Engineer: One glutamate on a helix of the target, a DUF4440 domain-containing protein from Alphaproteobacteria, has hydrophobic nanobody side chains gathered around it.

The target sequence is MNNHDAKELLRVYEQYMACFLANDMDGINSLVTFPITYIADGQAKQLYSFPITPKEMMESKAWDTTIDVQTHVHGVNSSKGHIVSSGTRIRKDQSIIEKYTAFYAFTKTNNCWKMFAISDVILDLQVS

The starting nanobody is QVQLVETGGGSVQAGDSLTLSCAASERTNERMFVGWYRQVPGKEREPVAALFESIGYINYADSVEGRFTISRDNAKNTMYLRMSSLKPEDTAVYYCAAFVFEDEYTLRNYWGQGTQVTVSS

The two are predicted to dock like this:
Amino acid sequence: MNNHDAKELLRVYEQYMACFLANDMDGINSLVTFPITYIADGQAKQLYSFPITPKEMMESKAWDTTIDVQTHVHGVNSSKGHIVSSGTRIRKDQSIIEKYTAFYAFTKTNNCWKMFAISDVILDLQVS
Amino acid sequence: QVQLVETGGGSVQAGDSLTLSCAASERTNERMFVGWYRQVPGKEREPVAALFESIGYINYADSVEGRFTISRDNAKNTMYLRMSSLKPEDTAVYYCAAFVFEDEYTLRNYWGQGTQVTVSS
């Protein structure tokens, strides 16, 4: 696994996450190849809009920001990469909405990394 | 564990200047300061000034362009926001953020606890 490719991919993810935290949908969309594959509920859907938006999260969950974000490259070469990122979504009073993990697939075409698949898992409903 | 600490907030009058500082507690890991965000009570957190070091890019919110300047001093492990010509609309809690490479394959995000800026008319 090439350290240069991994750092380059992490910088693209950092830009995506910074745009998400800033509610910048133009920035997010610039980092995505549409249609994007969204994998949820046992299905893979081809979407022409980004499936997880800051605005919807604010409106439906009272989301303020995401903390404890940790992102790891699980495989990368010069044309394709896989990232898993985890975080904790909080309200303005710092109470926890949910914890999540998300898988992202990126492809590099025309010297430009773009996300083309995403799958997320909400972790707050556990288990026993 | 990285800790981000904002200083320099306070109460000022319209037209005044302030400089905010964001100091990171550790120097051992590569880091990318992300920038400054602010939050007015009852509204979403919004970017004020973003620093994208990997691509040499600085982006200011339209409402602060020409009045605010982001900079950093890597030797002091500190990012700054110089705010001039302050307006009552600039009243908010200001946060700094950074991503830190834990290693070549891992990023972690950190937020500061916030510093209050209050601008009276």
């Amino acid at each position: 696994m090439n350290n240069h490719d991994a750092k380059e991919l992490l910088r693209v993810y950092e830009q995506y996450m910074a745009c998400f935290l800033a509610n910048d949908m133009d920035g997010i969309n610039s980092l995505v190849t549409f249609p994007i594959t969204y994998i949820a509920d046992g299905q893979a859907k081809q979407l022409y809009s980004f499936p997880i938006t800051p605005k919807e999260m604010m409106e439906s969950k009272a989301w303020d920001t995401t903390i404890d974000v940790q992102t790891h490259v699980h495989g990368v070469n010069s044309s394709k990469g896989h990232i898993v990122s985890s975080g904790t979504r909080i309200r303005k009073d710092q109470s926890i909405i949910e914890k999540y993990t998300a898988f992202y697939a990126f492809t590099k075409t025309n010297n430009c990394w773009k996300m083309f698949a995403i799958s997320d898992v909400i972790l707050d409903l556990q288990v026993s | 564990q990285v800790q981000l600490v904002e200083t320099g907030g306070g109460s000022v009058q319209a037209g005044d200047s302030l400089t905010l500082s964001c100091a990171a507690s550790e120097r051992t890991n590569e880091r990318m300061f992300v920038g400054w965000y602010r939050q007015v009570p009852g509204k979403e957190r919004e970017p004020v000034a973003a620093l994208f070091e990997s691509i040499g890019y600085i982006n200011y919110a339209d409402s602060v362009e020409g009045r605010f300047t982001i900079s950093r001093d890597n030797a002091k492990n500190t990012m700054y926001l110089r705010m001039s010509s302050l307006k009552p609309e600039d009243t908010a809690v200001y946060y700094c953020a950074a991503f830190v490479f834990e290693d070549e394959y891992t990023l972690r995000n950190y937020w500061g606890q916030g510093t209050q800026v209050t601008v009276s008319s």

What surrounds that glutamate?

Analyst: It is target Glu14, on a helical face running past Leu10 to Leu21. Beside it, target residues 69 to 73 pair backbone to backbone with the binder's CDR3. Numbering is sequential along each chain, not an antibody scheme. All structures and binding changes here are computed, not measured. Each candidate is compared with the template, the best design so far.

Engineer: Binder Leu107 in CDR3 rests on target Leu10 and Glu14 and pairs its backbone with Thr71. Where does p.Leu107Arg rank?

Analyst: Far below the template in predicted binding. No reliable pose emerges, but a long, charged side chain probably suits the hydrophobic spot by Leu10 poorly.

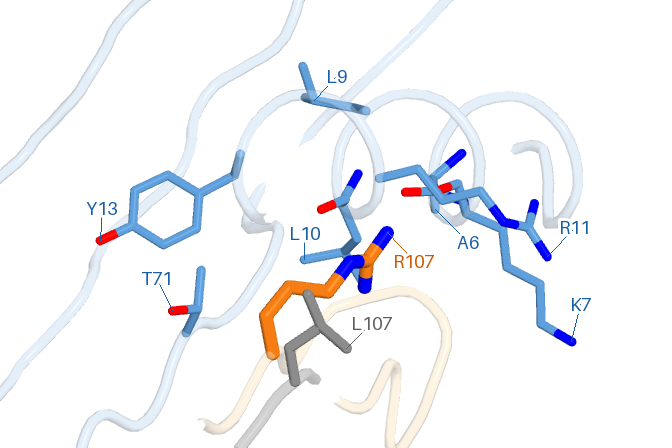
The p.Leu107Arg candidate is overlaid on the template's pose near Leu10 and Thr71, with the old side chain gray, the new one orange and target residues blue. These views use one predicted model apiece and draw its polar contacts as dashes; the text goes by what most predictions agree on, which may be fewer bonds.

Engineer: Binder Arg108 hydrogen-bonds to target Gln70. Does binding drop with p.Arg108Gln?

Analyst: Yes, it is predicted to drop. The pose is uncertain, though the shorter glutamine may struggle to reach Gln70.

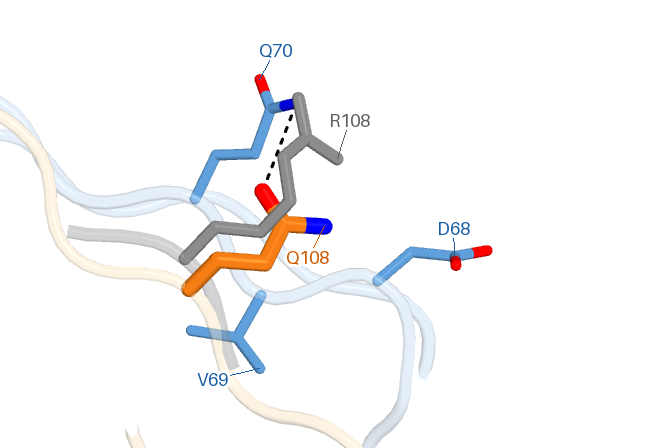
The p.Arg108Gln substitution is shown with target Asp68, Val69 and Gln70.

Engineer: Binder Asn109 touches target Val69 and pairs with its backbone. How well does p.Asn109Gly bind?

Analyst: Probably less well, by the prediction, and with no dependable pose. Glycine offers no side chain for packing and may loosen the paired strand.

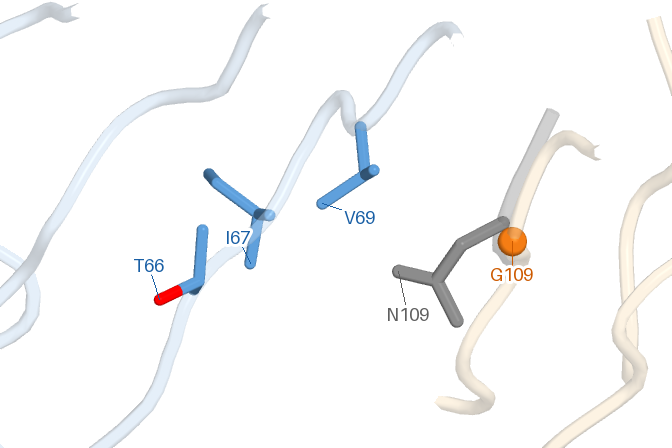
The p.Asn109Gly candidate is overlaid on the template's pose near target Thr66, Ile67 and Val69.

Engineer: Binder Tyr105 touches target Met1, Ala6 and Val73, and hydrogen-bonds to Asn3, His72 and Val73. Is p.Tyr105Trp with p.Arg108Gly, at the Gln70 contact, a gain, a loss or neutral?

Analyst: A predicted loss, with the placement in doubt. Tryptophan may be too bulky, and glycine cannot replace arginine's hydrogen bond, but the effects are inseparable here.

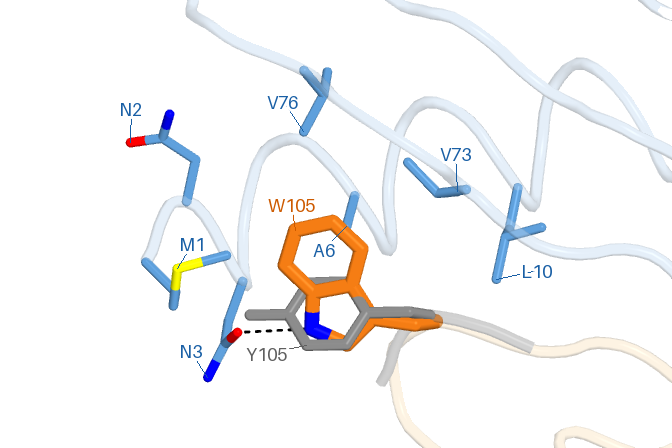
The p.Tyr105Trp substitution is shown with target Met1, Asn3, Ala6 and Val73.

Engineer: Binder Met32 in CDR1 lies against target Arg11 and Glu14. Does p.Met32Gly leave binding unchanged?

Analyst: No, predicted binding rises sharply, and this becomes the template. Glycine only grazes those residues, but its neighbours gain hydrogen bonds: binder Asn29 and the Phe33 backbone to Glu14, and the Glu30 backbone to Arg11. Removing the side chain apparently lets the loop settle against the helix.

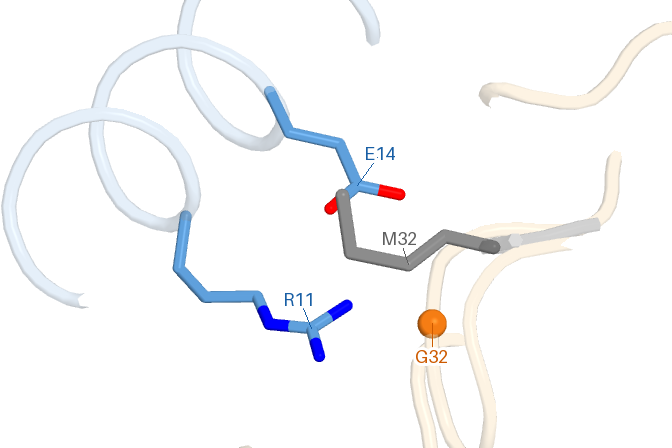
For p.Met32Gly, the old binder is overlaid on the new pose beside target Arg11 and Glu14.

Engineer: What is p.Asn109Leu likely to do, where binder asparagine meets target Val69?

Analyst: It is expected to enhance binding greatly, so it is carried forward. Leucine keeps the backbone pairing and packs against both Val69 and Leu21, while binder Trp111 gains target Ile67. A hydrophobic side chain seems to complete this nonpolar patch.

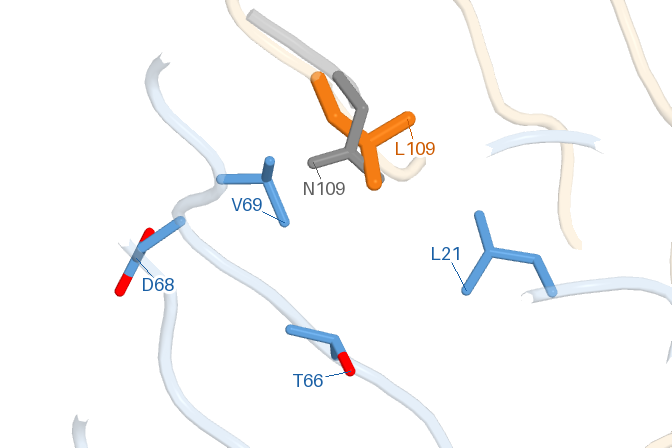
The p.Asn109Leu substitution is shown with target Leu21 and Val69.

Engineer: Binder Gly32 skims target Arg11 and Glu14, while Phe33 covers Glu14 and Ala18. Where does p.Gly32Arg with p.Phe33Val rank?

Analyst: Far below the template in the prediction. Arginine forms a salt bridge with Glu14 but sits near the positive Arg11. Valine makes no lasting contact, and binder Asn29 loses its hydrogen bonds. Crowding, repulsion and the missing ring could all contribute.

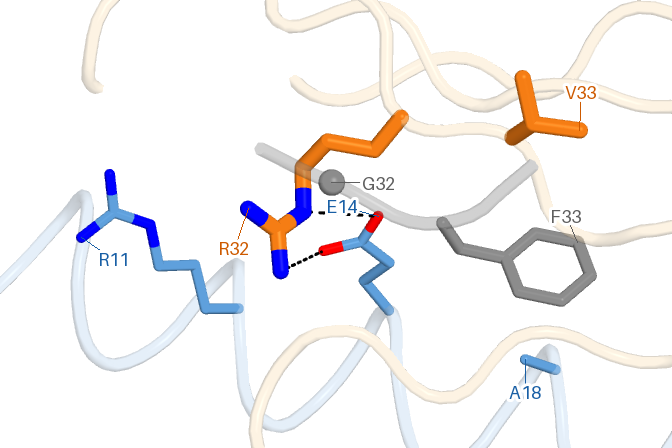
The p.Gly32Arg and p.Phe33Val substitutions are shown with target Arg11, Glu14 and Ala18.

Engineer: Binder Phe52 in CDR2 touches target Glu14 and Gln15, and Leu109 bridges Leu21 and Val69. Does binding fall with p.Phe52Tyr plus p.Leu109Asn?

Analyst: Yes, predicted binding falls steeply. Tyrosine only brushes Gln15 and Ala18, and asparagine keeps just the backbone pairing. Given leucine's earlier gain alone, the reversal probably matters, though tyrosine may contribute.

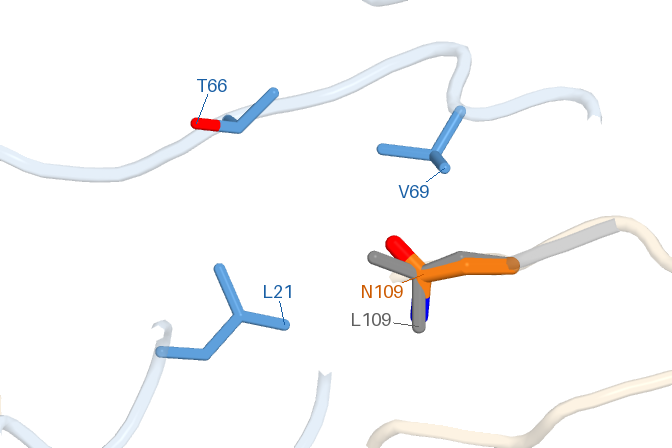
The p.Leu109Asn substitution is shown with target Leu21, Thr66 and Val69.

Engineer: Binder Tyr57 hardly reaches target Asp24. How well does p.Tyr57Phe bind?

Analyst: About as well, in the prediction, so the template stays. Phenylalanine has no persistent contact, suggesting that the hydroxyl adds little.

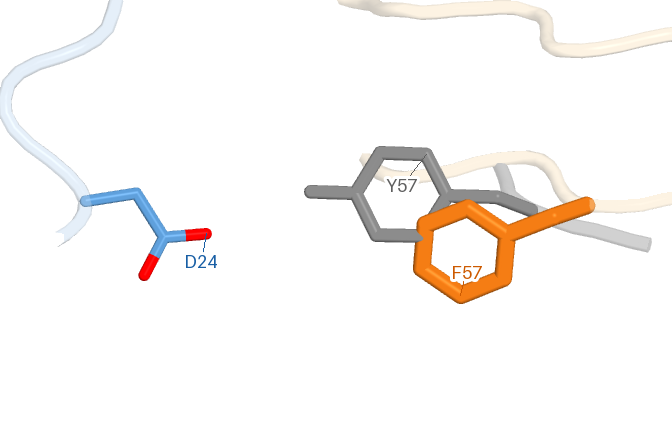
The p.Tyr57Phe substitution is shown with target Asp24.

Engineer: Binder Phe99 sits against target Glu14 and Met17. Gain, loss or neutral for p.Phe99Tyr?

Analyst: A computed loss. Tyrosine keeps both contacts, but binder Leu109 loses target Leu21, and binder Asn29 its bond to Arg11. The hydroxyl may disturb snug packing nearby.

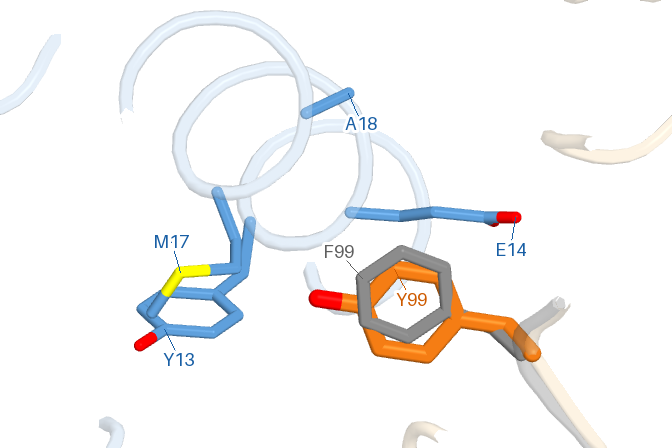
The p.Phe99Tyr substitution is shown with target Tyr13, Glu14, Met17 and Ala18.

Engineer: Binder Asn29 hydrogen-bonds to target Arg11 and Glu14, and Phe33 lies over Glu14 and Ala18. Does p.Asn29Phe with p.Phe33Tyr leave binding unchanged?

Analyst: No, predicted binding goes up, and both enter the template. Phe29 makes no consistent contact, while Tyr33 keeps the old ring's contacts. Binder Glu30 gains a salt bridge with target Lys7, and binder Phe99 reaches Ala18. The loop may sit better, but neither substitution can take the credit alone.

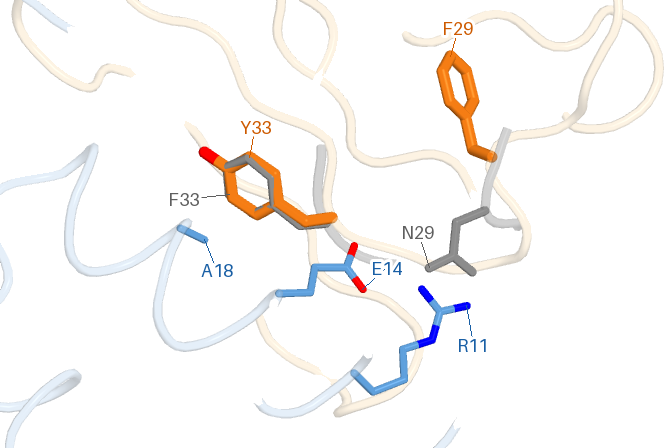
The p.Asn29Phe and p.Phe33Tyr substitutions are shown with target Arg11, Glu14 and Ala18.

Engineer: What is p.Tyr33Thr likely to do to that binder ring over target Glu14 and Ala18, and to binding?

Analyst: It is expected to diminish binding. Threonine adds a hydrogen bond to Glu14 but leaves Ala18, and binder Phe52 and Ile55 lose contacts with the helix. The ring's coverage seems worth more than the extra bond.

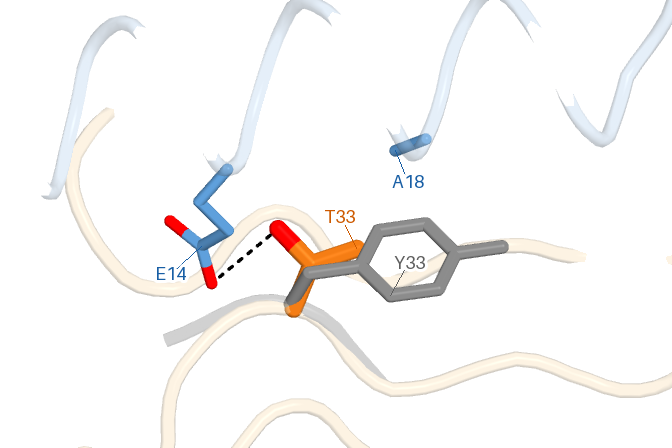
The p.Tyr33Thr substitution is shown with target Glu14 and Ala18.

Engineer: Binder Phe52 touches target Glu14 and Gln15, and Tyr105 covers Met1, Asn3 and Ala6. Where does p.Phe52Leu with p.Tyr105Leu rank?

Analyst: Below the template in modelled binding. Leu52 preserves its contacts, whereas Leu105 retains only Met1 and the Val73 backbone pairing. That points toward position 105, without isolating it.

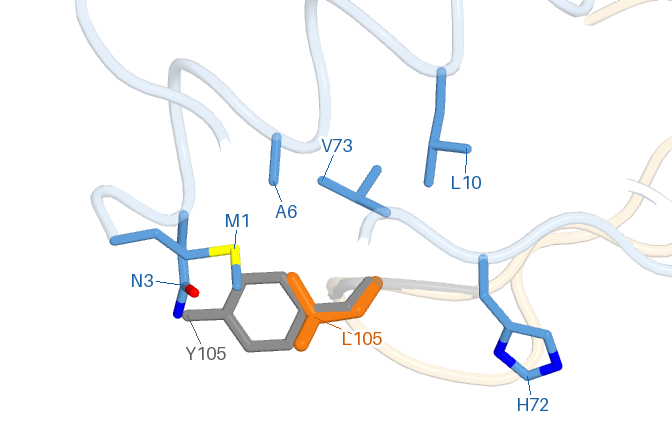
The p.Tyr105Leu substitution is shown with target Met1, Asn3, Ala6, His72 and Val73.

Engineer: Binder Glu104 touches target Asn3. Does binding drop with p.Glu104Asp plus p.Phe52Asp, at the Glu14 and Gln15 contact?

Analyst: No, it is predicted to stay level, and neither is kept. Asp52 puts a negative charge near Glu14, while Asp104 hydrogen-bonds to Asn3 and forms a salt bridge with Lys7. The effects may cancel, or both may be small.

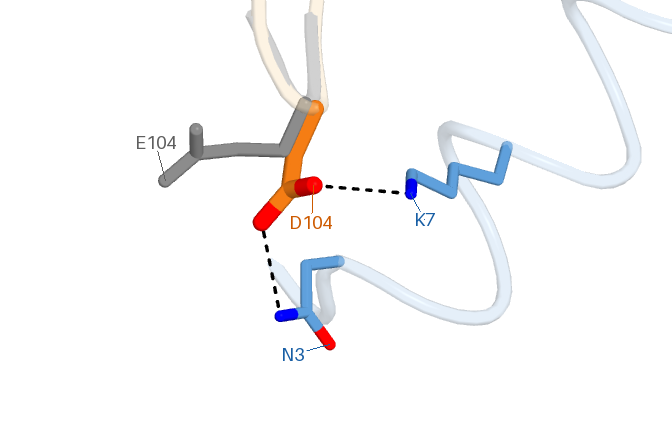
The p.Glu104Asp substitution is shown with target Asn3 and Lys7.

Engineer: Binder Leu107 still rests on target Leu10 and Glu14. How well does p.Leu107Phe bind?

Analyst: Much less well, according to the prediction. The ring adds packing with Tyr13 and Thr71, but binder Glu30 loses Lys7 and Arg11, and binder Phe101 loses Lys7. Its bulk probably pushes those neighbours off the helix. Like arginine, it seems too big here.

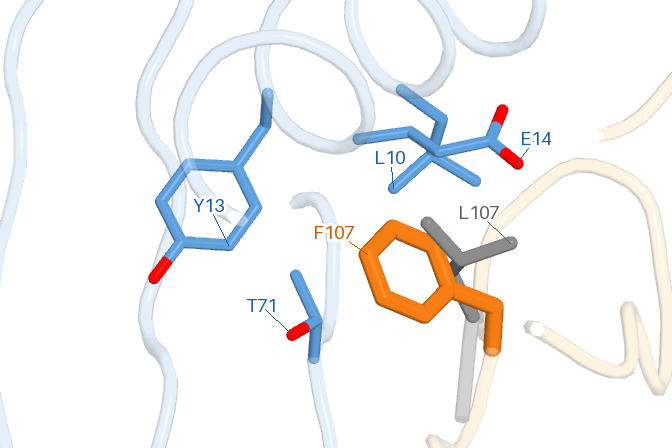
The p.Leu107Phe substitution is shown with target Leu10, Tyr13, Glu14 and Thr71.

Engineer: Binder Arg31 only grazes target Arg11. Is p.Arg31Glu a gain, a loss or neutral?

Analyst: Neutral in the prediction, so the template stands. Glutamate is equally marginal, probably too loosely placed for the opposite charge to help.

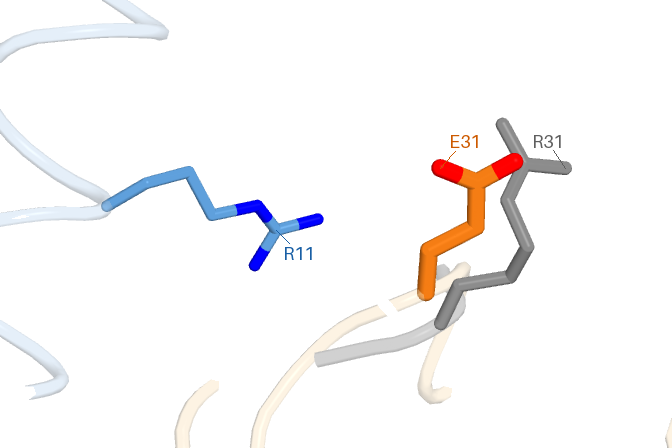
The p.Arg31Glu substitution is shown with target Arg11.

Engineer: Binder Ile58 has no stable target contact. Does p.Ile58Thr leave binding unchanged?

Analyst: Yes, predicted binding is about the same, and it is not retained. Threonine also stays clear of the target.

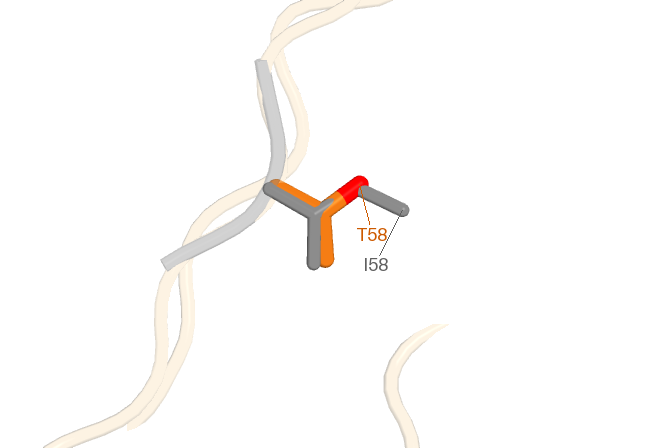
The p.Ile58Thr substitution is shown, with no target residue close enough to draw.

Engineer: Which design comes out best overall?

Analyst: The one carrying p.Asn29Phe, p.Met32Gly, p.Phe33Tyr and p.Asn109Leu. It is predicted to bind far better than the start, with a confidently modelled interface.

Its sequence is QVQLVETGGGSVQAGDSLTLSCAASERTFERGYVGWYRQVPGKEREPVAALFESIGYINYADSVEGRFTISRDNAKNTMYLRMSSLKPEDTAVYYCAAFVFEDEYTLRLYWGQGTQVTVSS

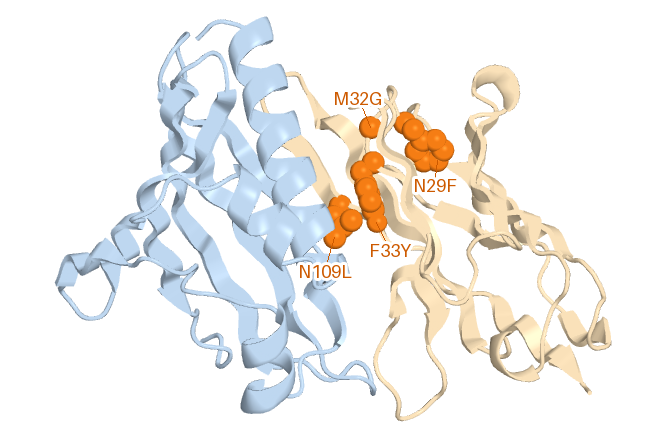
The final complex is shown with the target pale blue, the binder pale orange and side chains that differ from the start as orange spheres.

Engineer: What does this target want from a binder?

Analyst: The predictions favor a CDR3 that pairs through its backbone at 105, 107 and 109 with target Val73, Thr71 and Val69. They favor leucine at 107 against target Leu10, leucine at 109 between Leu21 and Val69, and phenylalanine at 99 by Met17. Arg108 is preferred for reaching target Gln70, and probably Tyr105 for covering the target's N-terminus.

In CDR1, they favor glycine at 32 and an aromatic ring at 33, apparently letting the backbone hydrogen-bond to target Arg11 and Glu14. Framework contacts from binder Gln39 and Arg45 to target Asp64, and Trp111 to Leu21, are present but untested. Binder positions 31, 57 and 58 tolerate the substitutions tried.

The predictions argue against larger side chains at 107, a hydroxyl at 99, long side chains at 32, and small or polar ones at 109. An added contact seems not to pay when it costs the neighbours theirs.